Reshaping a nanobody against an archaeal nucleotidyltransferase domain

Our starting design is a nanobody set against a mostly helical face of its target, an archaeal polymerase beta nucleotidyltransferase domain-containing protein. Every structure and binding outcome here is computed, not measured.

Target: MNDSNYLNEIKKDLKKLDEFWVVVYGSVLSNYYIPHKSDIDIAIITQKREKTSNILIWENTWGAFSESLDIKIFELLPLSIKIEVIGNYQVIFGNPLEISEYFYHYRAIWKDMVHRIESNRFKNIEEKITLLEQREK

Starting nanobody: QLQLVESGGGLVQAGGSMRLSCAASGSIDDVLMGWHRQAPGKQRELVAAIIDDKIYYDDSVKGRFTISRDNTKNTVYLQMNSLKVEDTAVYYCARVELKGYWPKKYWGQGTQVTVSS

Co-folded model of the target and the binder:
Amino acid sequence: MNDSNYLNEIKKDLKKLDEFWVVVYGSVLSNYYIPHKSDIDIAIITQKREKTSNILIWENTWGAFSESLDIKIFELLPLSIKIEVIGNYQVIFGNPLEISEYFYHYRAIWKDMVHRIESNRFKNIEEKITLLEQREK
Amino acid sequence: QLQLVESGGGLVQAGGSMRLSCAASGSIDDVLMGWHRQAPGKQRELVAAIIDDKIYYDDSVKGRFTISRDNTKNTVYLQMNSLKVEDTAVYYCARVELKGYWPKKYWGQGTQVTVSS
């Protein structure tokens, strides 16, 4: 699939974010992408652990970009959504190898959580949610 | 469900001062509170924000505007000094919190600030 014109326009539109790692993900990378009907999912990777710093960065992006760009901060995403990003993405800004290494840690955490959930017996959604939020075995 | 109500806007001469208030119906602890503005024909833009010990100002207002909050009254303020005609806009209070999976943003109704020459 040859969508280089859209990606080049995305890169130009996102130039203000070139100090961060930036990836596209979601339907824009699939054969089912519908130009002008689908939002383009963007994740900014800040590499900051502080939630407050990440919220401020996110707030500062509001209104700065086209409404067709759905901008998220990777570090603020729930783990399950982080895994969706990691599973299929394209780099706009940043070193692909360094981004891949950064993503590896989240993939390892997810594999451990899935293993714990599959090995535990539970009767309701509440127990399952608790396990996902750092419960043992 | 959460409500944000702005007040304090109006007409002011260039060089003047004005204080905006934003009262929240719930706690403002541990969330980002911010002021955005939208001038006629322009996109809404972040003017100032406060979260914990961090404060942000847009370069166009730095040194002239001061954001502050009173957590006991669940209220955030924007003190605007040395006002310019280009500060004319509708000013919106915003609240950003992480709840469950996603950050949630809440907006007030806006208050008009008009700066006359």
């Amino acid at each position: 699939m040859n969508d280089s014109n859209y990606l080049n326009e995305i890169k130009k539109d996102l130039k203000k974010l070139d100090e961060f790692w930036v990836v596209v993900y979601g339907s824009v990378l699939s054969n089912y992408y519908i130009p002008h009907k689908s939002d383009i999912d963007i994740a900014i990777i800040t590499q900051k652990r502080e939630k407050t710093s990440n919220i401020l960065i996110w707030e500062n992006t509001w209104g700065a970009f086209s409404e067709s760009l759905d901008i998220k901060i990777f570090e603020l995403l729930p783990l399950s959504i982080k895994i969706e990003v990691i599973g299929n993405y394209q780099v706009i800004f940043g070193n692909p190898l360094e981004i891949s290494e950064y993503f590896y840690h989240y993939r390892a955490i997810w594999k451990d959580m899935v293993h714990r959930i599959e090995s535990n017996r539970f009767k309701n959604i509440e127990e399952k949610i608790t396990l996902l939020e750092q419960r043992e075995k | 469900q959460l409500q944000l109500v702005e007040s304090g806007g109006g007409l002011v001469q260039a060089g003047g001062s004005m204080r905006l208030s934003c009262a929240a119906s719930g706690s403002i602890d541990d969330v980002l509170m911010g002021w955005h503005r939208q001038a006629p024909g322009k996109q809404r833009e972040l003017v100032a924000a406060i979260i914990d010990d961090k404060i942000y100002y847009d370069d166009s207002v730095k040194g002239r505007f001061t954001i502050s909050r009173d957590n006991t009254k669940n209220t955030v303020y924007l003190q605007m000094n040395s006002l310019k005609v280009e500060d004319t806009a509708v000013y919106y209070c915003a609240r950003v919190e992480l709840k469950g999976y996603w950050p949630k943003k809440y907006w007030g109704q806006g208050t008009q600030v008009t700066v006359s020459s």

Numbering runs sequentially along each chain, and every replacement is in the binder. Binder L32, V96 and P103 cover a hydrophobic patch formed by target I55, L56 and W58. Binder H36 and K105 make polar contacts with target E59 and help surround target W62, while Y101 and W102 in CDR3 reach toward target P78 and I81.

Binder Y56 hydrogen bonds to target N60, and P103 rests on target W58. If I introduce Y to F at position 56 and P to A at 103, does binding go down?

Result: Yes, predicted binding drops sharply, leaving no reliable placement. A hydroxyl and a rigid ring disappear together, and either loss could matter.

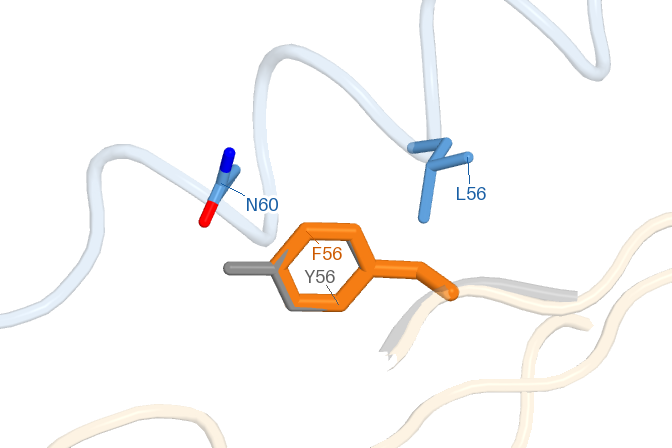
Y to F at 56, overlaid on the earlier pose near target L56 and N60, with the old side chain gray, the new orange and the target blue. The close-ups each come from a single predicted structure, whose polar contacts are dashed; only those that persist from model to model count as bonds in the text.

Binder L32, I51, V96 and P103 line the target helix from T52 to E59. Would a mutant with L to F at position 32, I to Y at 51, V to Y at 96 and P to V at 103 lose grip?

Result: Yes, its modelled grip loosens greatly, and its position becomes uncertain. Three new aromatic rings may crowd the helix.

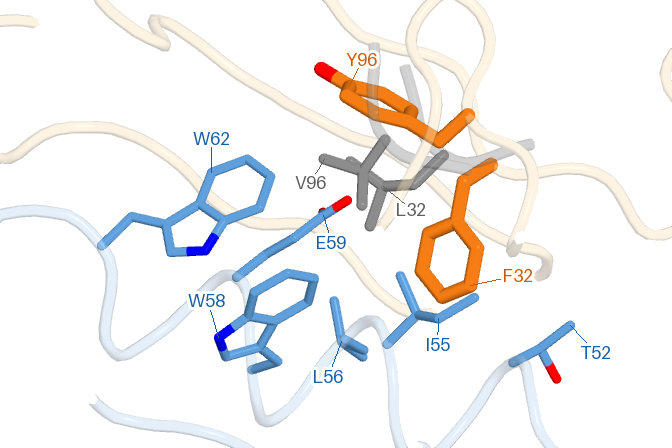
L to F at 32 and V to Y at 96, near target I55, L56 and W58.

Binder V31 has no lasting contact, while W102 meets target K72, L77 and I81. Evaluate V to P at position 31 with W to I at 102: better binder, worse binder, or equivalent?

Result: A far worse predicted binder, with no dependable pose. Proline may distort CDR1, though it is not tested alone.

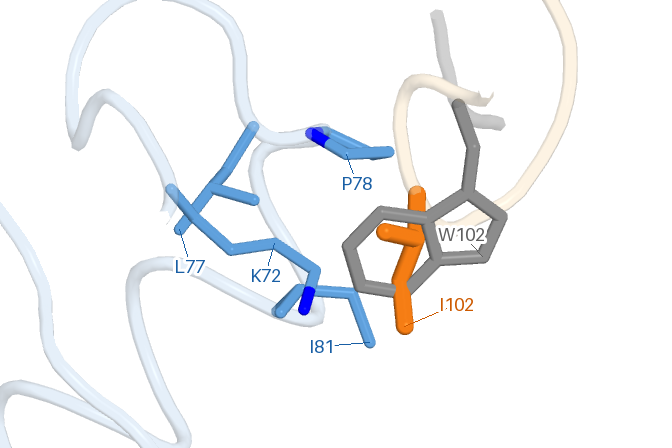
W to I at 102, near target K72, L77 and I81.

Binder I51 touches target T52, and Y101 touches target P78. Which direction does binding move with I to D at position 51 and Y to I at 101?

Result: Steeply downward in the prediction, with no convincing complex. One possible cost is burying a charge where isoleucine sat.

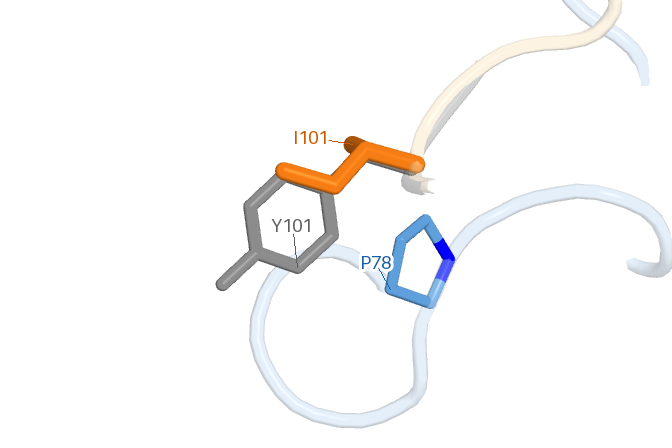
Y to I at 101, beside target P78.

Binder V96 lies against target I55 and W58, and L98 against target K51. If I introduce V to A at position 96 and L to I at 98, does binding fall?

Result: No, predicted binding holds about steady, and the starting design remains the current lead. A96 meets target W58 and W62, and I98 reaches target K51, I55 and L76, perhaps offsetting the loss of binder K105's salt bridge.

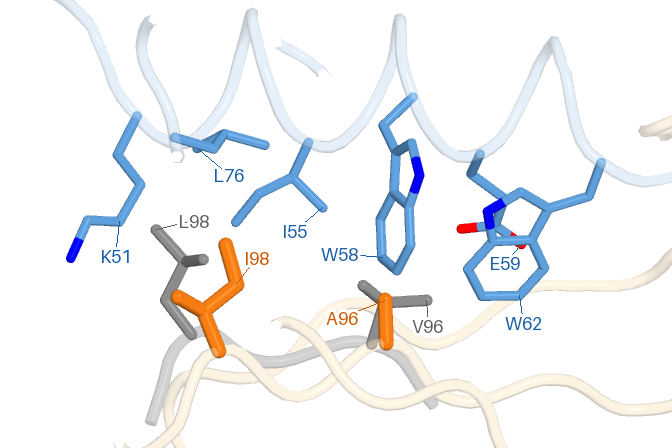
V to A at 96 and L to I at 98, near target K51, I55 and W58.

Take the same binder pair, beside target I55, W58 and K51. Would V to N at position 96 with L to E at 98 loosen the grip?

Result: Yes, the computed grip is far looser, with no trustworthy placement. Polar groups here probably give up water without finding good partners.

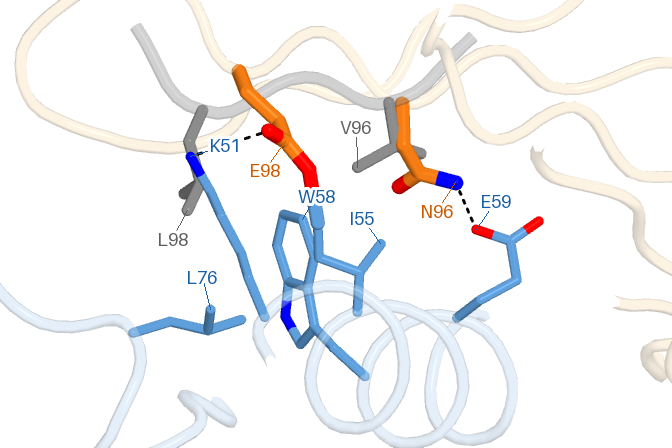
V to N at 96 and L to E at 98, near target K51, I55 and W58.

Binder L32 contacts target I55, L56 and E59, A49 grazes target L56, and Y56 and Y101 meet target N60 and P78. Consider L to Y at position 32, A to V at 49, Y to R at 56 and Y to E at 101: better, worse, or equivalent?

Result: Far worse, as modelled. No clear pose emerges to explain it, though added bulk at 32 is again a suspect.

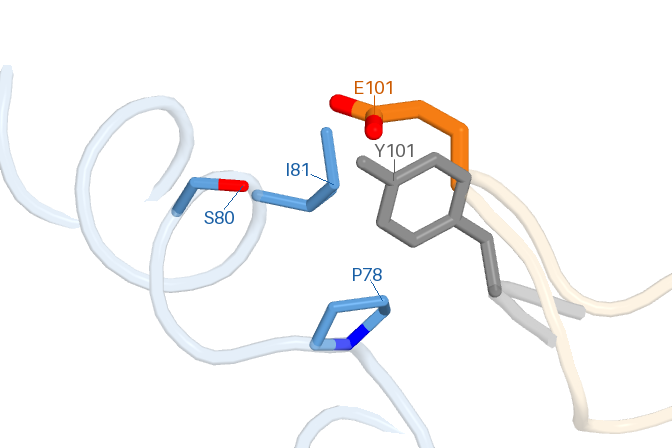
Y to E at 101, near target P78, S80 and I81.

Binder Y56 bonds to target N60, and Y101 leans on target P78. Where does binding move with Y to F at position 56 and Y to A at 101?

Result: Nowhere much; the prediction stays flat, and neither replacement is kept. F56 lies against target L56 and N60, while A101 only brushes target P78. The hydroxyl looks dispensable, which points to alanine at 103 as the first mutant's problem.

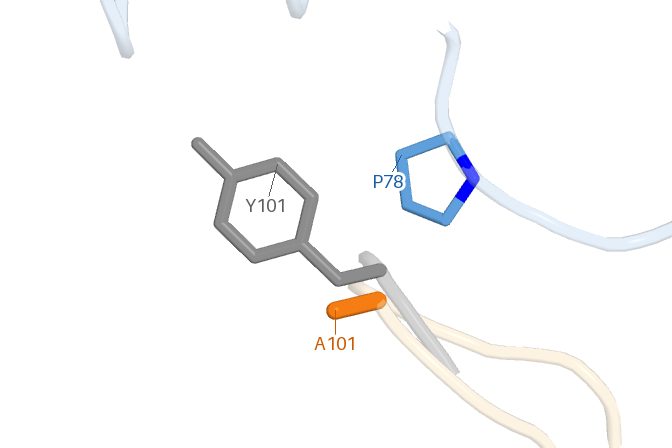
Y to A at 101, beside target P78.

Binder D29 has no stable contact, while K105 pairs with target E59 and touches target W62. If I introduce D to S at position 29 and K to R at 105, does binding go down?

Result: No, predicted binding goes up, and this mutant becomes the current lead. R105 keeps both partners and adds target W58, while binder P103 gains target L76. Arginine's flat, charged tip plausibly suits an acid flanked by tryptophans, although S29 may contribute.

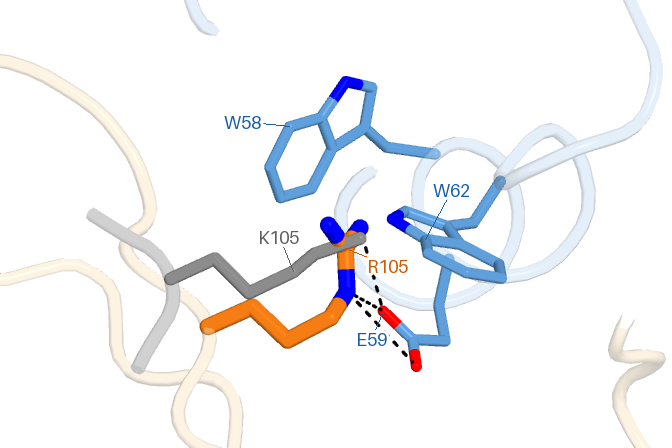
K to R at 105, near target W58, E59 and W62.

Binder K54 now engages target E50, T52 and S53, W102 and P103 share target W58 and L76, and K104 has no regular partner. Would K to L at position 54, W to I at 102, P to L at 103 and K to Y at 104 cost grip?

Result: No, the expected grip stays about the same, so the current lead stands. L54 meets target T52 and S53, L103 keeps target W58, and I102 scarcely reaches it. Binder Y101 picks up target K72 and L77, possibly compensating.

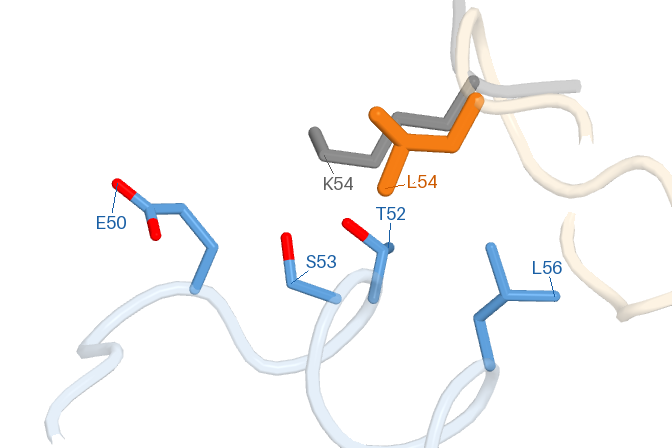
K to L at 54, near target E50, T52 and S53.

Binder V96 and P103 both press against target W58. Evaluate V to K at position 96 with P to W at 103: better, worse, or equivalent?

Result: A much worse binder by prediction, lacking a credible pose. A long charged chain and a large ring probably overfill this hydrophobic patch.

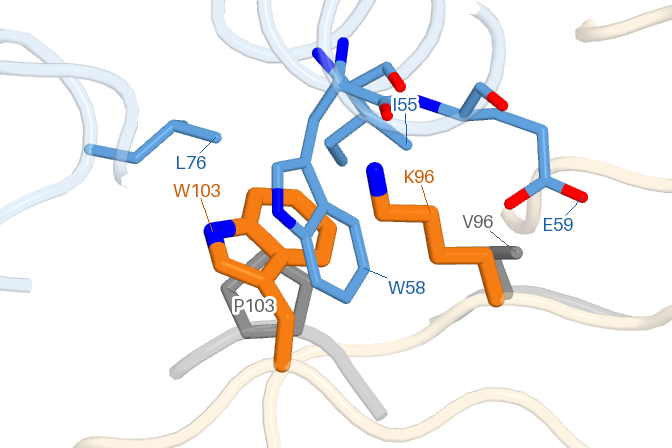
V to K at 96 and P to W at 103, overlaid on the earlier pose near target I55, W58 and L76.

Binder V96 touches target I55, W58 and E59, and R105 forms the salt bridge to that glutamate. Which way does binding move with V to G at position 96 and R to L at 105?

Result: Far downward, as computed, with no settled placement. Losing both the charge pair and valine's nonpolar surface is a likely cause.

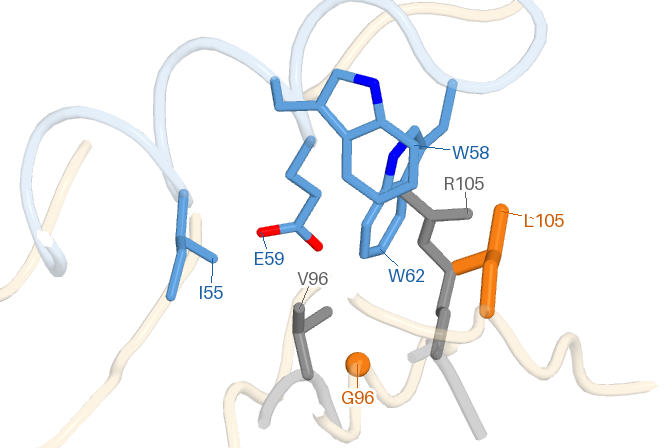
R to L at 105 and V to G at 96, near target W58, E59 and W62.

Binder I51 meets target T52 and I55, and K54 pairs with target E50. If I introduce I to Y at position 51 and K to R at 54, does binding go down?

Result: Yes, predicted binding drops heavily. R54 retains the salt bridge and hydrogen bonds to target S53, while Y51 keeps target T52 but loses I55. These modest shifts do not fully explain the fall.

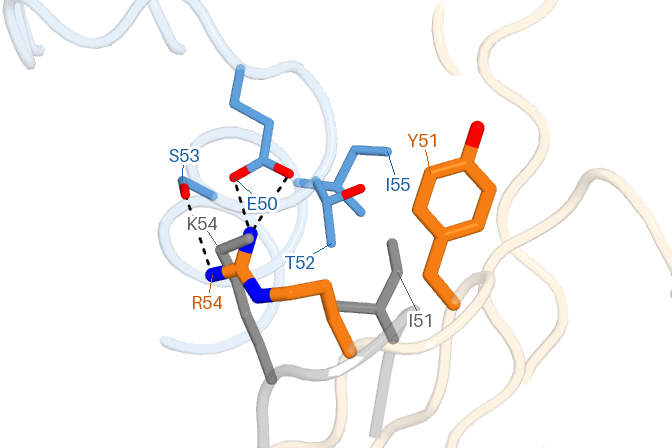
K to R at 54 and I to Y at 51, near target E50, T52, S53 and I55.

Binder Y56 covers target L56 and N60, and Y101 meets target P78. Would a mutant with Y to W at position 56 and Y to F at 101 lose grip?

Result: No, its modelled grip is about the same, and it is not carried forward. Both new rings keep the old partners, suggesting that these sites accept different aromatics.

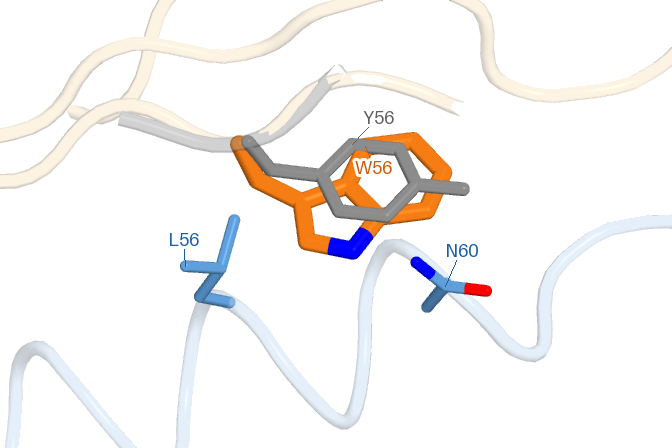
Y to W at 56, near target L56 and N60.

Binder G100 makes no consistent contact, whereas W102 spans target W58, K72, I73, L76 and L77. Judge G to D at position 100 with W to I at 102: better, worse, or equivalent?

Result: Roughly equivalent in predicted binding, leaving the current lead unchanged. Neither new residue holds a contact, so the tryptophan seems less important than it looks. That strengthens the suspicion about proline at 31.

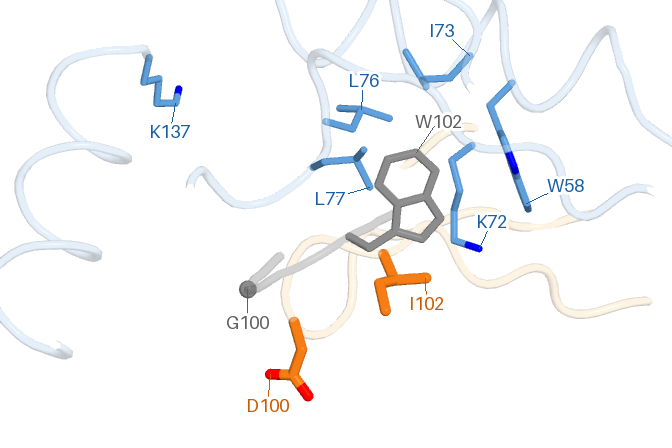
W to I at 102 and G to D at 100, with target W58, K72, L76 and K137.

Binder K54 pairs with target E50, A94 skims target E59, G100 has no fixed partner, and P103 meets target W58 and L76. Which direction does binding move with K to L at position 54, A to D at 94, G to D at 100 and P to L at 103?

Result: Upward in the prediction, and all four replacements are kept. L54 gives up the salt bridge but rests against target T52 and S53, while L103 adds target I55. Fuller hydrophobic coverage may help, but no replacement is isolated. D100 finds no steady partner, and D94 sits near the like charge of target E59, so their contacts do not explain the gain.

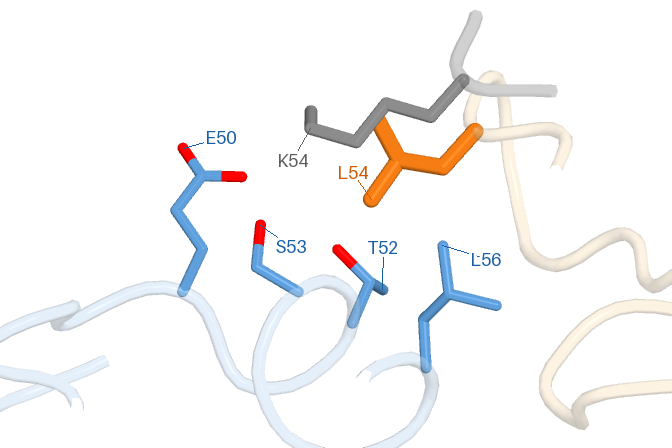
K to L at 54, with target E50, T52, S53 and L56.

This mutant is the overall best, carrying S29, L54, D94, D100, L103 and R105. It is predicted to bind far better than the start, with moderate confidence in its interface.

Final nanobody: QLQLVESGGGLVQAGGSMRLSCAASGSISDVLMGWHRQAPGKQRELVAAIIDDLIYYDDSVKGRFTISRDNTKNTVYLQMNSLKVEDTAVYYCDRVELKDYWLKRYWGQGTQVTVSS

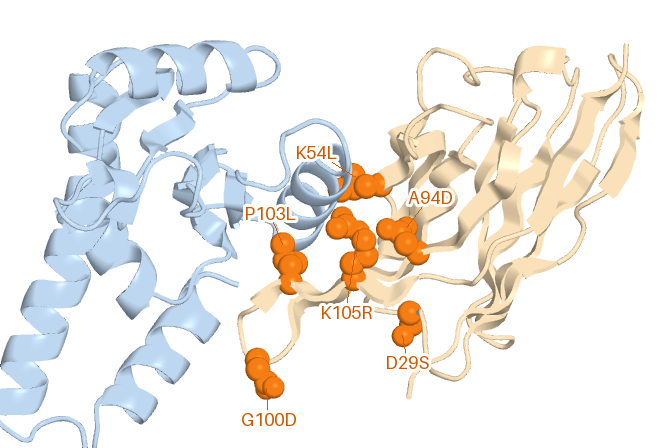
The final complex, with the target pale blue, the binder pale orange and side chains changed from the start as orange spheres.

So what does this target want? The predictions favor moderately sized nonpolar side chains at binder positions 32, 51, 96, 98 and 103, covering the helix around target I55 and W58. They favor arginine at 105 to pair with target E59, with binder H36 and W107 beside target W62. Position 56 accepts several aromatics, 54 can do without its charge, and 101 and 102 can shrink in some combinations.

They disfavor mutants with aromatic bulk at 32, 51, 96 or 103, charge at 51, 96 or 98, proline at 31, alanine at 103, or glycine at 96 with leucine at 105. Since these replacements all come in combinations, each individual warning remains an inference.